# Shaping a minibinder against a DUF4911 protein

The target is a DUF4911 domain-containing protein from Thermodesulfobacteriota, and the sequence used here may be just one domain of it.

Target sequence: MALCSSIQLRISPDRIHYLKFILEGYDGLAILSTLNARQGIVEVRYPPEAEKDLAVLLTEINAEIIK

Starting minibinder, 79 residues: MSEYELFKELDFDDYNAKNPALKWFVKILKKLIKKAGKKRKKFYRIYRKAIRKAKKMPSKDAEEYLEILARVMAKFLAQ

Predicted starting complex, target first:
Amino acid sequence: MALCSSIQLRISPDRIHYLKFILEGYDGLAILSTLNARQGIVEVRYPPEAEKDLAVLLTEINAEIIK
Amino acid sequence: MSEYELFKELDFDDYNAKNPALKWFVKILKKLIKKAGKKRKKFYRIYRKAIRKAKKMPSKDAEEYLEILARVMAKFLAQ
């Protein structure tokens, strides 16, 4: 199993399900965990080859990296 | 699925879409799929999952969701 990176993000709480659905449709891009739904804090774990596509998605959904 | 059959399904969805956001998205998808080349099958799978989710959303949410997805898919092609 290749090493994966992990980042924590803040997004608008009502956009968490948009992020979830996009990641579900794009198999293998990343794994989403919701850390705090009310505050819009989520964790995304991804392999190195996904970084470029993930960055595009995070930008389009206005996600802010916090860790 | 052949390219002909794929576009026939997209044309059917375009003609029958009652939600303006869905209709707009199908039109954008047809353009993206023409340019997708080897990624066409992947984009179609993403499309099918997306419309199933969008049909279960309020119209405002579906519009926002599909707009984000279309921009993401277009940028994937530019890479």
């Amino acid at each position: 199993m290749a090493l994966c990176s992990s980042i924590q993000l803040r997004i608008s709480p009502d956009r968490i399900h948009y992020l979830k659905f996009i990641l579900e449709g794009y198999d293998g891009l990343a794994i989403l965990s919701t850390l705090n739904a009310r505050q819009g804090i989520v964790e995304v774990r991804y392999p190195p080859e996904a970084e470029k596509d993930l960055a595009v998605l995070l930008t389009e959904i206005n996600a802010e990296i916090i860790k | 699925m052949s390219e002909y059959e794929l576009f026939k399904e997209l044309d059917f969805d375009d003609y029958n879409a009652k939600n303006p956001a869905l209709k707009w998205f199908v039109k954008i998808l047809k353009k993206l799929i023409k340019k997708a080349g080897k990624k066409r099958k992947k984009f179609y799978r993403i499309y099918r999952k997306a419309i199933r989710k969008a049909k279960k959303m309020p119209s405002k949410d579906a519009e926002e969701y599909l707009e984000i997805l279309a921009r993401v898919m277009a940028k994937f092609l530019a890479q």

The site on the target spans two helical stretches, one bearing Y18 and F21 and the other D53, V56 and E60, plus a loop containing Y26. The binder meets it mainly through helices 3 and 4. All structures and binding effects here are computed, not measured.

Each design mutates the parent, meaning the best binder so far, and its mutations carry forward only if it becomes the new parent. Below, residues belong to the binder unless marked as the target's.

## The target's loop and its surroundings

K42, in helix 3, rests against target Y26. What does K42→M do?

Prediction: It underperforms the parent in silico. Methionine still touches target Y26, so the contacts do not explain the loss, though the position may prefer a polar tip.

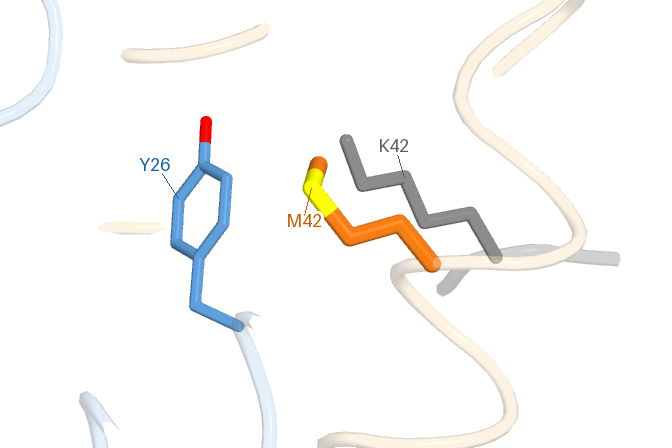
K42→M beside target Y26, with the old side chain in gray, the new one in orange and target residues in blue. Dashes in these pictures mark polar contacts in a single prediction; the text goes by what most predictions agree on, which may be fewer bonds.

R45, in helix 3, has no steady target contact, while F76, in helix 4, lies against target Y26, D53 and V56. How does R45→K/F76→M fare?

Prediction: This design outperforms in silico and becomes the parent. K45 grazes target D27, and M76 keeps the phenylalanine's partners. Flexible methionine may fit among them more easily, but neither mutation can be credited alone.

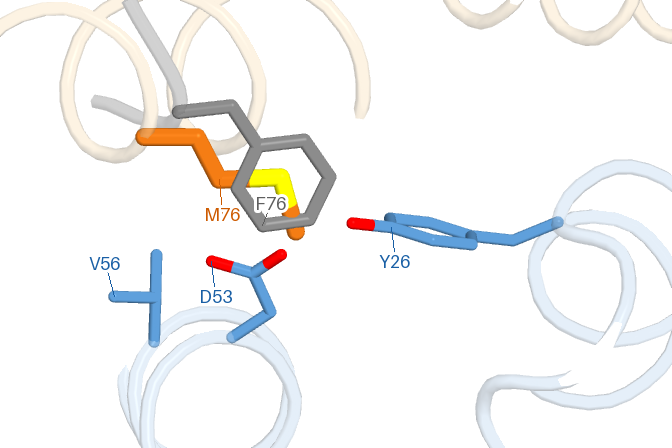
F76→M among target Y26, D53 and V56.

The terminal Q79 now touches target K52 and hydrogen-bonds to target D53, and K42 still meets target Y26. What follows from K42→M/Q79→L?

Prediction: The pair underperforms in silico. Both positions keep their packing, and L69 gains contact with target I22, but leucine cannot make the hydrogen bond. That loss may add to the cost already seen for M42.

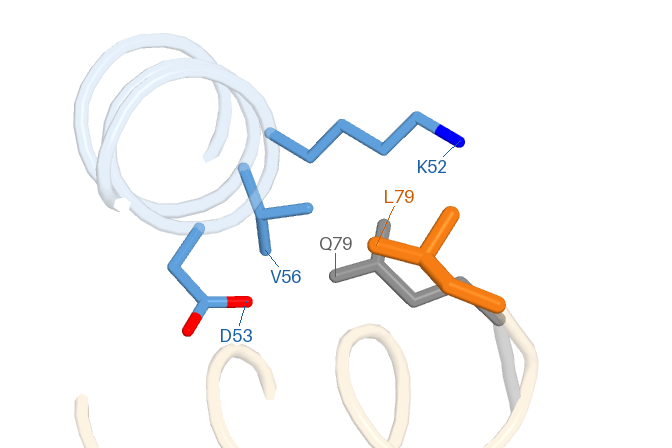
Q79→L near target K52, D53 and V56.

What if the lysine against target Y26 becomes a shorter amide, K42→N?

Prediction: Asparagine outperforms lysine in silico, giving a new parent. N42 stays against target Y26 and adds a hydrogen bond to the backbone of target D27, a likely source of the gain. Elsewhere, I46 and L69 pick up target I22 as Y65 leaves it, and K53 loses its salt bridge to target E24.

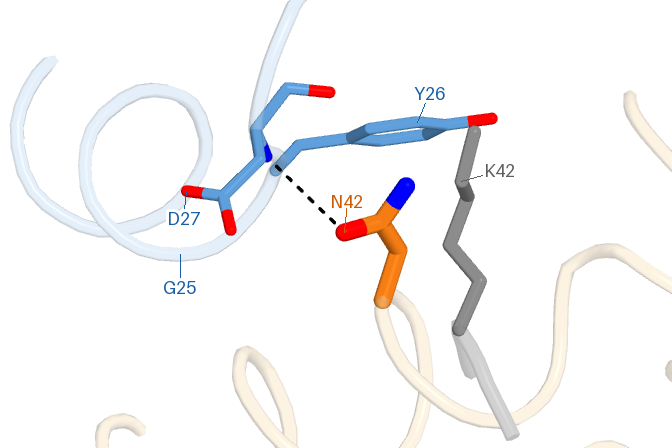
K42→N beside target G25, Y26 and D27.

In this parent, K45 lies over target G25 and forms a salt bridge with target D27. How does K45→L compare?

Prediction: In silico, it underperforms. Leucine only brushes target G25, N42 loses its hydrogen bond, and I46 leaves target I22. The lysine's charge pairing probably helps hold helix 3 against the loop.

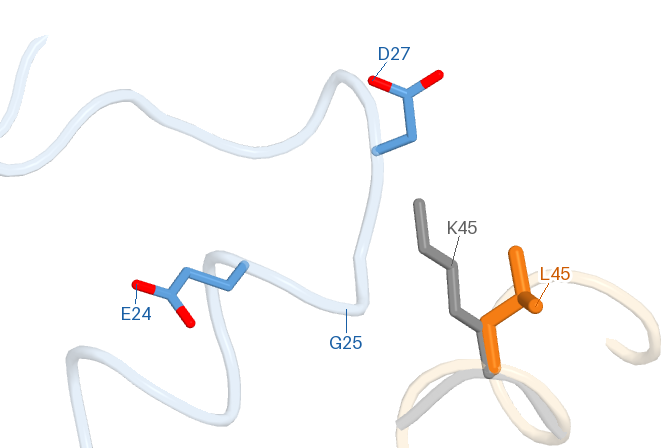
K45→L near target E24, G25 and D27.

N42 contacts target Y26 and the backbone of target D27. E64, in helix 4, forms a salt bridge with target R15 and both touches and hydrogen-bonds to target Y18. What comes of N42→K/E64→Q?

Prediction: The design underperforms by a wide margin in silico. Contacts with both target tyrosines survive, but the backbone bond and the salt bridge disappear. Either loss could matter, and their shares cannot be separated.

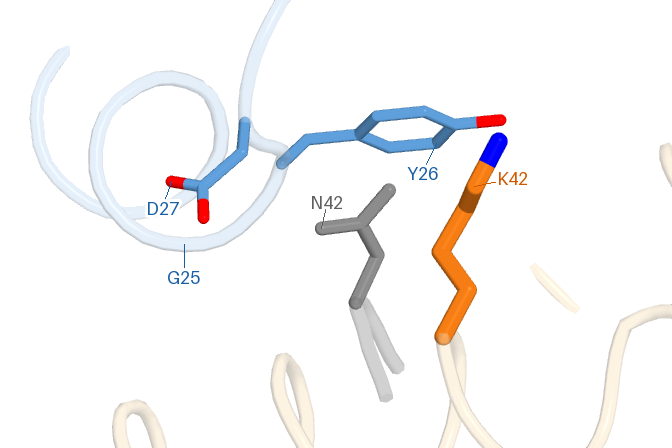
N42→K beside target G25, Y26 and D27.

Together, N42 and K45 engage target G25, Y26 and D27. What happens with N42→A/K45→G?

Prediction: The smaller residues underperform in silico. A42 still reaches target Y26 and G45 skims target G25, but neither bonds to target D27. Those missing links may explain the result, and glycine may also loosen the helix.

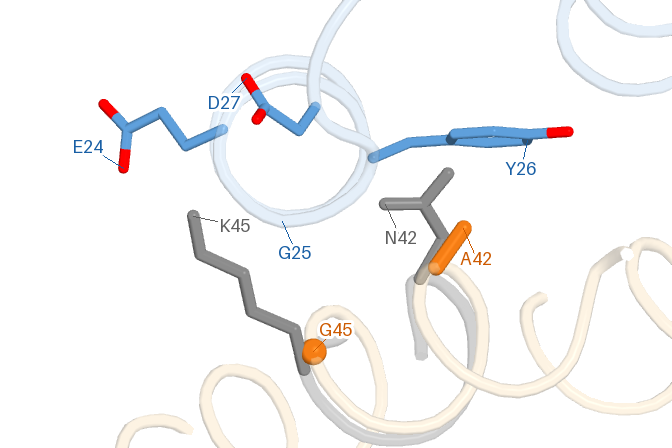
N42→A/K45→G facing target E24, G25, Y26 and D27.

## Across the helical face and its edges

K53 leans on target F21, and I68 on target Y18. Where does K53→Y/I68→L land?

Prediction: It is about level with the parent in silico and is not kept. Y53 retains target F21, while L68 adds target E60 and I61. R71 stops packing against target E60, so the changes may offset one another.

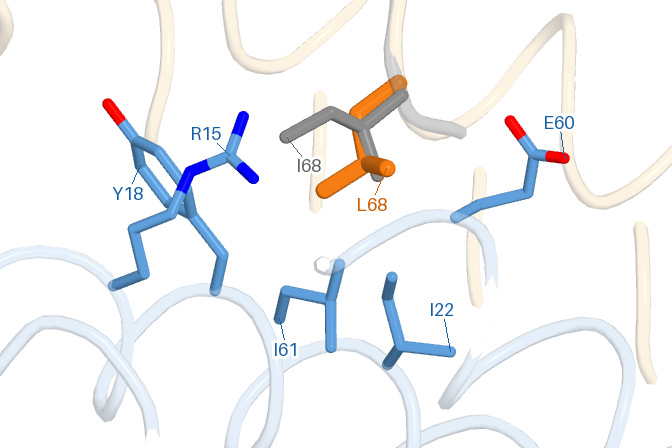
I68→L among target R15, Y18, I22, E60 and I61.

M57, in the loop before helix 4, sits against target Y18 and F21, and the backbone of D61 hydrogen-bonds to target Y18. What about M57→F/D61→T?

Prediction: It underperforms badly in silico, and the binder cannot be placed reliably. A rigid ring might crowd the target's aromatics, or threonine might disturb the start of helix 4, but no contacts are available to decide.

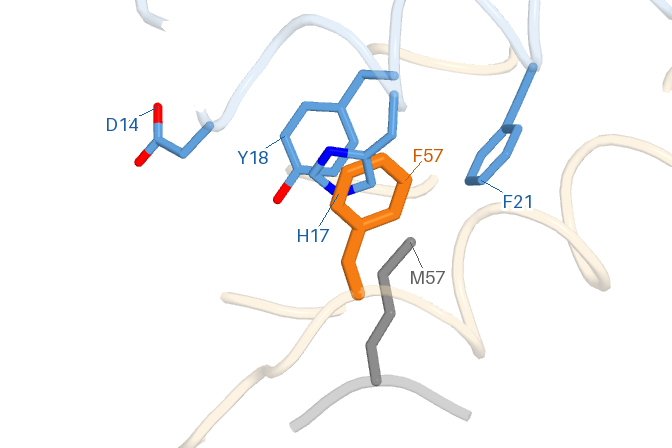
M57→F, laid onto the parent's pose, near target D14, H17, Y18 and F21.

F43 just grazes target Y26, while K45 engages target G25 and D27. How does F43→Y/K45→Y do?

Prediction: Here the design underperforms heavily in silico, with no dependable binding arrangement. Losing the charge that pairs with target D27 is a plausible contributor, although the added hydroxyl at position 43 could also matter.

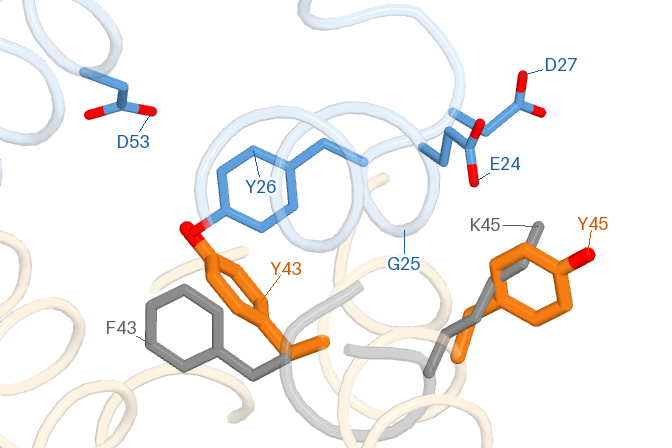
F43→Y/K45→Y near target E24, G25, Y26, D27 and D53.

Q79 still touches target K52 and hydrogen-bonds to target D53. What is the effect of Q79→I?

Prediction: Isoleucine underperforms in silico. Like leucine earlier, it keeps the contact and forfeits the bond, which suggests that this terminus benefits from a polar group.

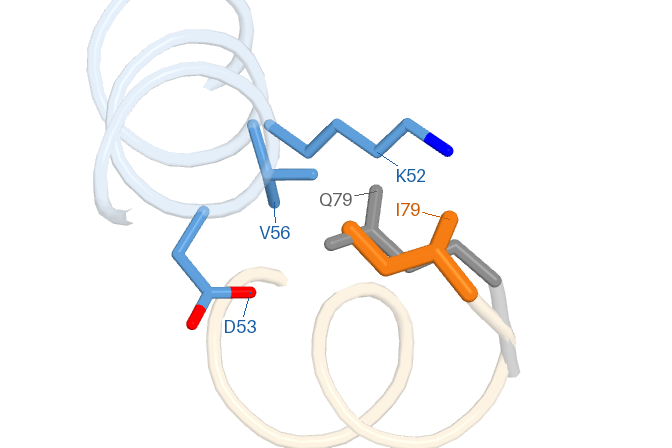
Q79→I near target K52, D53 and V56.

E64 links target R15 and Y18 through a salt bridge and a hydrogen bond. What does E64→I bring?

Prediction: The mutation underperforms in silico. I64 keeps only its packing against target Y18. New polar contacts appear at K49, K53 and D61, but N42 leaves the loop and K39 loses a salt bridge to target D53. The glutamate may help position the whole binder.

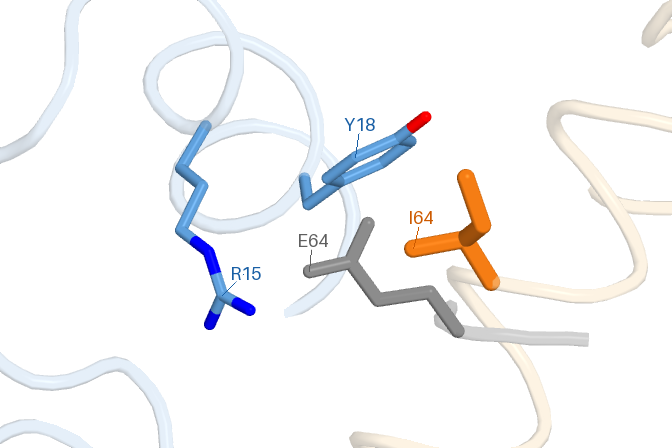
E64→I beside target R15 and Y18.

M76 nestles among target Y26, D53 and V56. How does the site respond to M76→Y?

Prediction: Tyrosine underperforms severely in silico, leaving the binder's placement uncertain. Phenylalanine is accommodated here in the starting design, so the trouble may be the extra hydroxyl, which needs both room and a bonding partner.

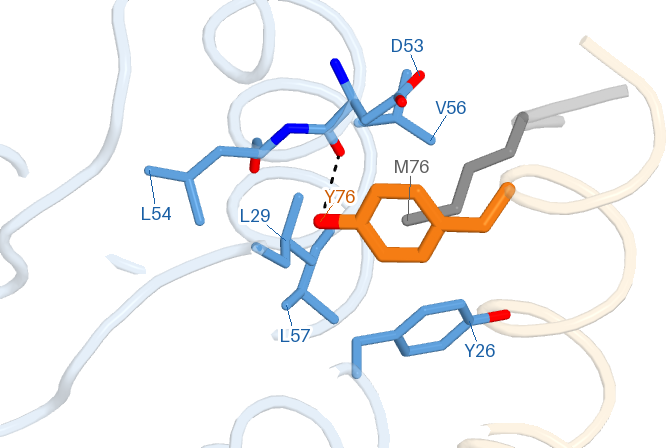
M76→Y among target Y26, L29, D53, V56 and L57.

## Around target Y18 and F21, and farther out

K49 lies against target F21 and E24, forming a salt bridge with the latter, and D61 bonds through its backbone to target Y18. What results from K49→T/D61→E?

Prediction: The combination outperforms in silico and takes over as parent. T49 hardly reaches the lysine's partners. E61 keeps the backbone bond, settles against target Y18 and hydrogen-bonds to target H17, while F43 closes onto target Y26. Glutamate's longer reach is a plausible explanation, but neither mutation is tested alone.

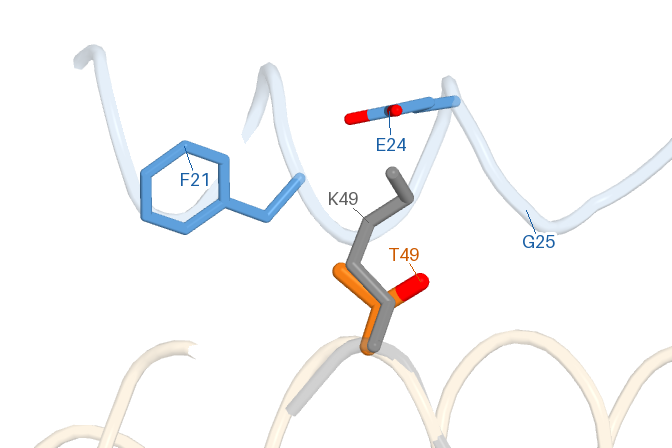
K49→T near target F21, E24 and G25.

F43 now rests on target Y26, and Y65 on target Y18 and F21. How does F43→L/Y65→F turn out?

Prediction: It greatly underperforms the parent in silico, and no trustworthy complex emerges. The lost ring at position 43 or hydroxyl at position 65 may support the interface or the binder's own fold, but the cause is unresolved.

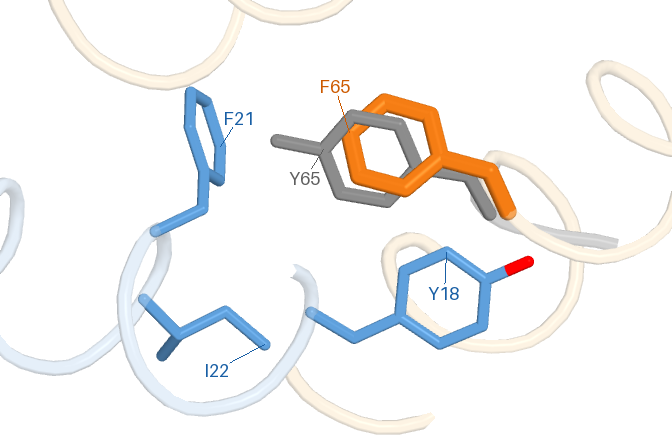
Y65→F beside target Y18, F21 and I22.

K53 continues to touch target F21. What does K53→Y do by itself?

Prediction: The design roughly matches the parent in silico, so lysine stays. Y53 keeps target F21 and adds packing and a hydrogen bond with target E24, which also pairs with R52. However, N42, F43 and K45 each lose a contact with the target's loop, possibly cancelling the gains.

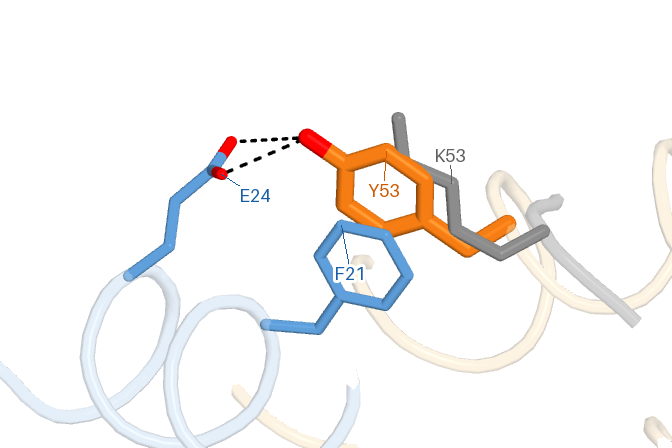
K53→Y beside target F21 and E24.

And what if that lysine on target F21 becomes methionine, K53→M?

Prediction: In silico it underperforms sharply, with no reliable placement on the target. Lysine and tyrosine both have polar ends, so polarity may matter here, though there are no contacts to confirm it.

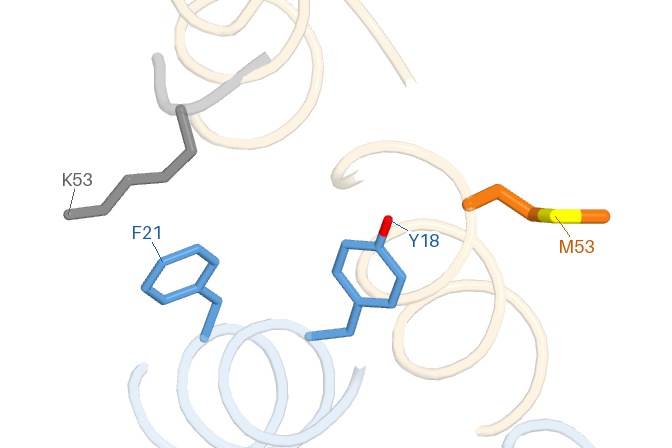
K53→M, laid onto the parent's pose, near target Y18 and F21.

K23, in helix 2, makes no steady contact with the target. What happens with K23→R?

Prediction: Performance in silico is essentially unchanged, and the parent stays. Arginine finds no steady partner either, as might be expected of a charge-preserving swap away from the interface.

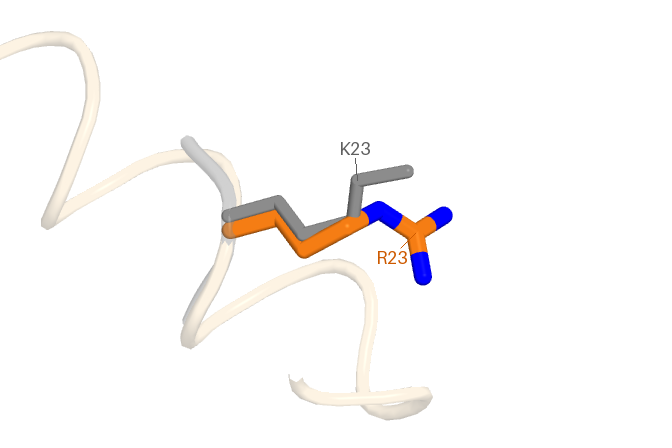
K23→R, with no target residue close enough to be drawn.

## What this target wants from a binder

The best design carries K42→N/R45→K/K49→T/D61→E/F76→M. It far outperforms the start in silico, and its interface is predicted with confidence.

Best design: MSEYELFKELDFDDYNAKNPALKWFVKILKKLIKKAGKKRKNFYKIYRTAIRKAKKMPSKEAEEYLEILARVMAKMLAQ

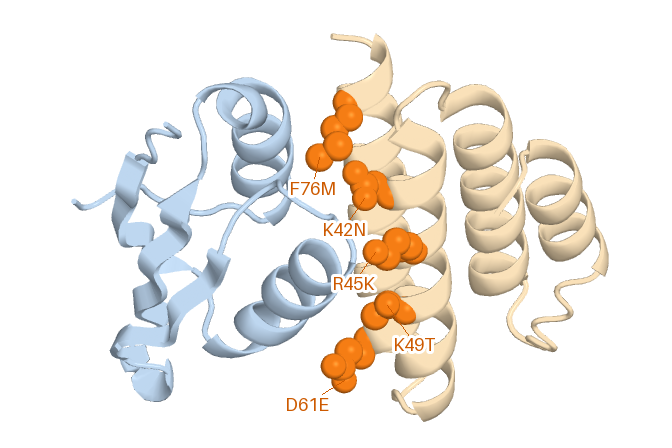
The whole final complex, with the target in pale blue, the binder in pale orange and side chains that differ from the start as orange spheres.

At the target's loop, the predictions favor polar partners for target D27: an asparagine at binder position 42 for its backbone and a lysine at 45 for its charge. Beside them, F43, I46 and a flexible M76 surround target Y26.

Around target Y18 and F21, they favor keeping M57 and Y65 for packing, with lysine or tyrosine at 53. At the edges, they favor E64 for target R15, Q79 for target D53, and E61, introduced together with T49, for target H17.

The predictions argue against nonpolar replacements at 42, 45, 53, 64 and 79, and against tyrosine at 76. They also strongly disfavor M57→F/D61→T, F43→Y/K45→Y and F43→L/Y65→F, each judged only as a pair. Overall, they favor a hydrophobic center bordered by well-placed hydrogen bonds and salt bridges.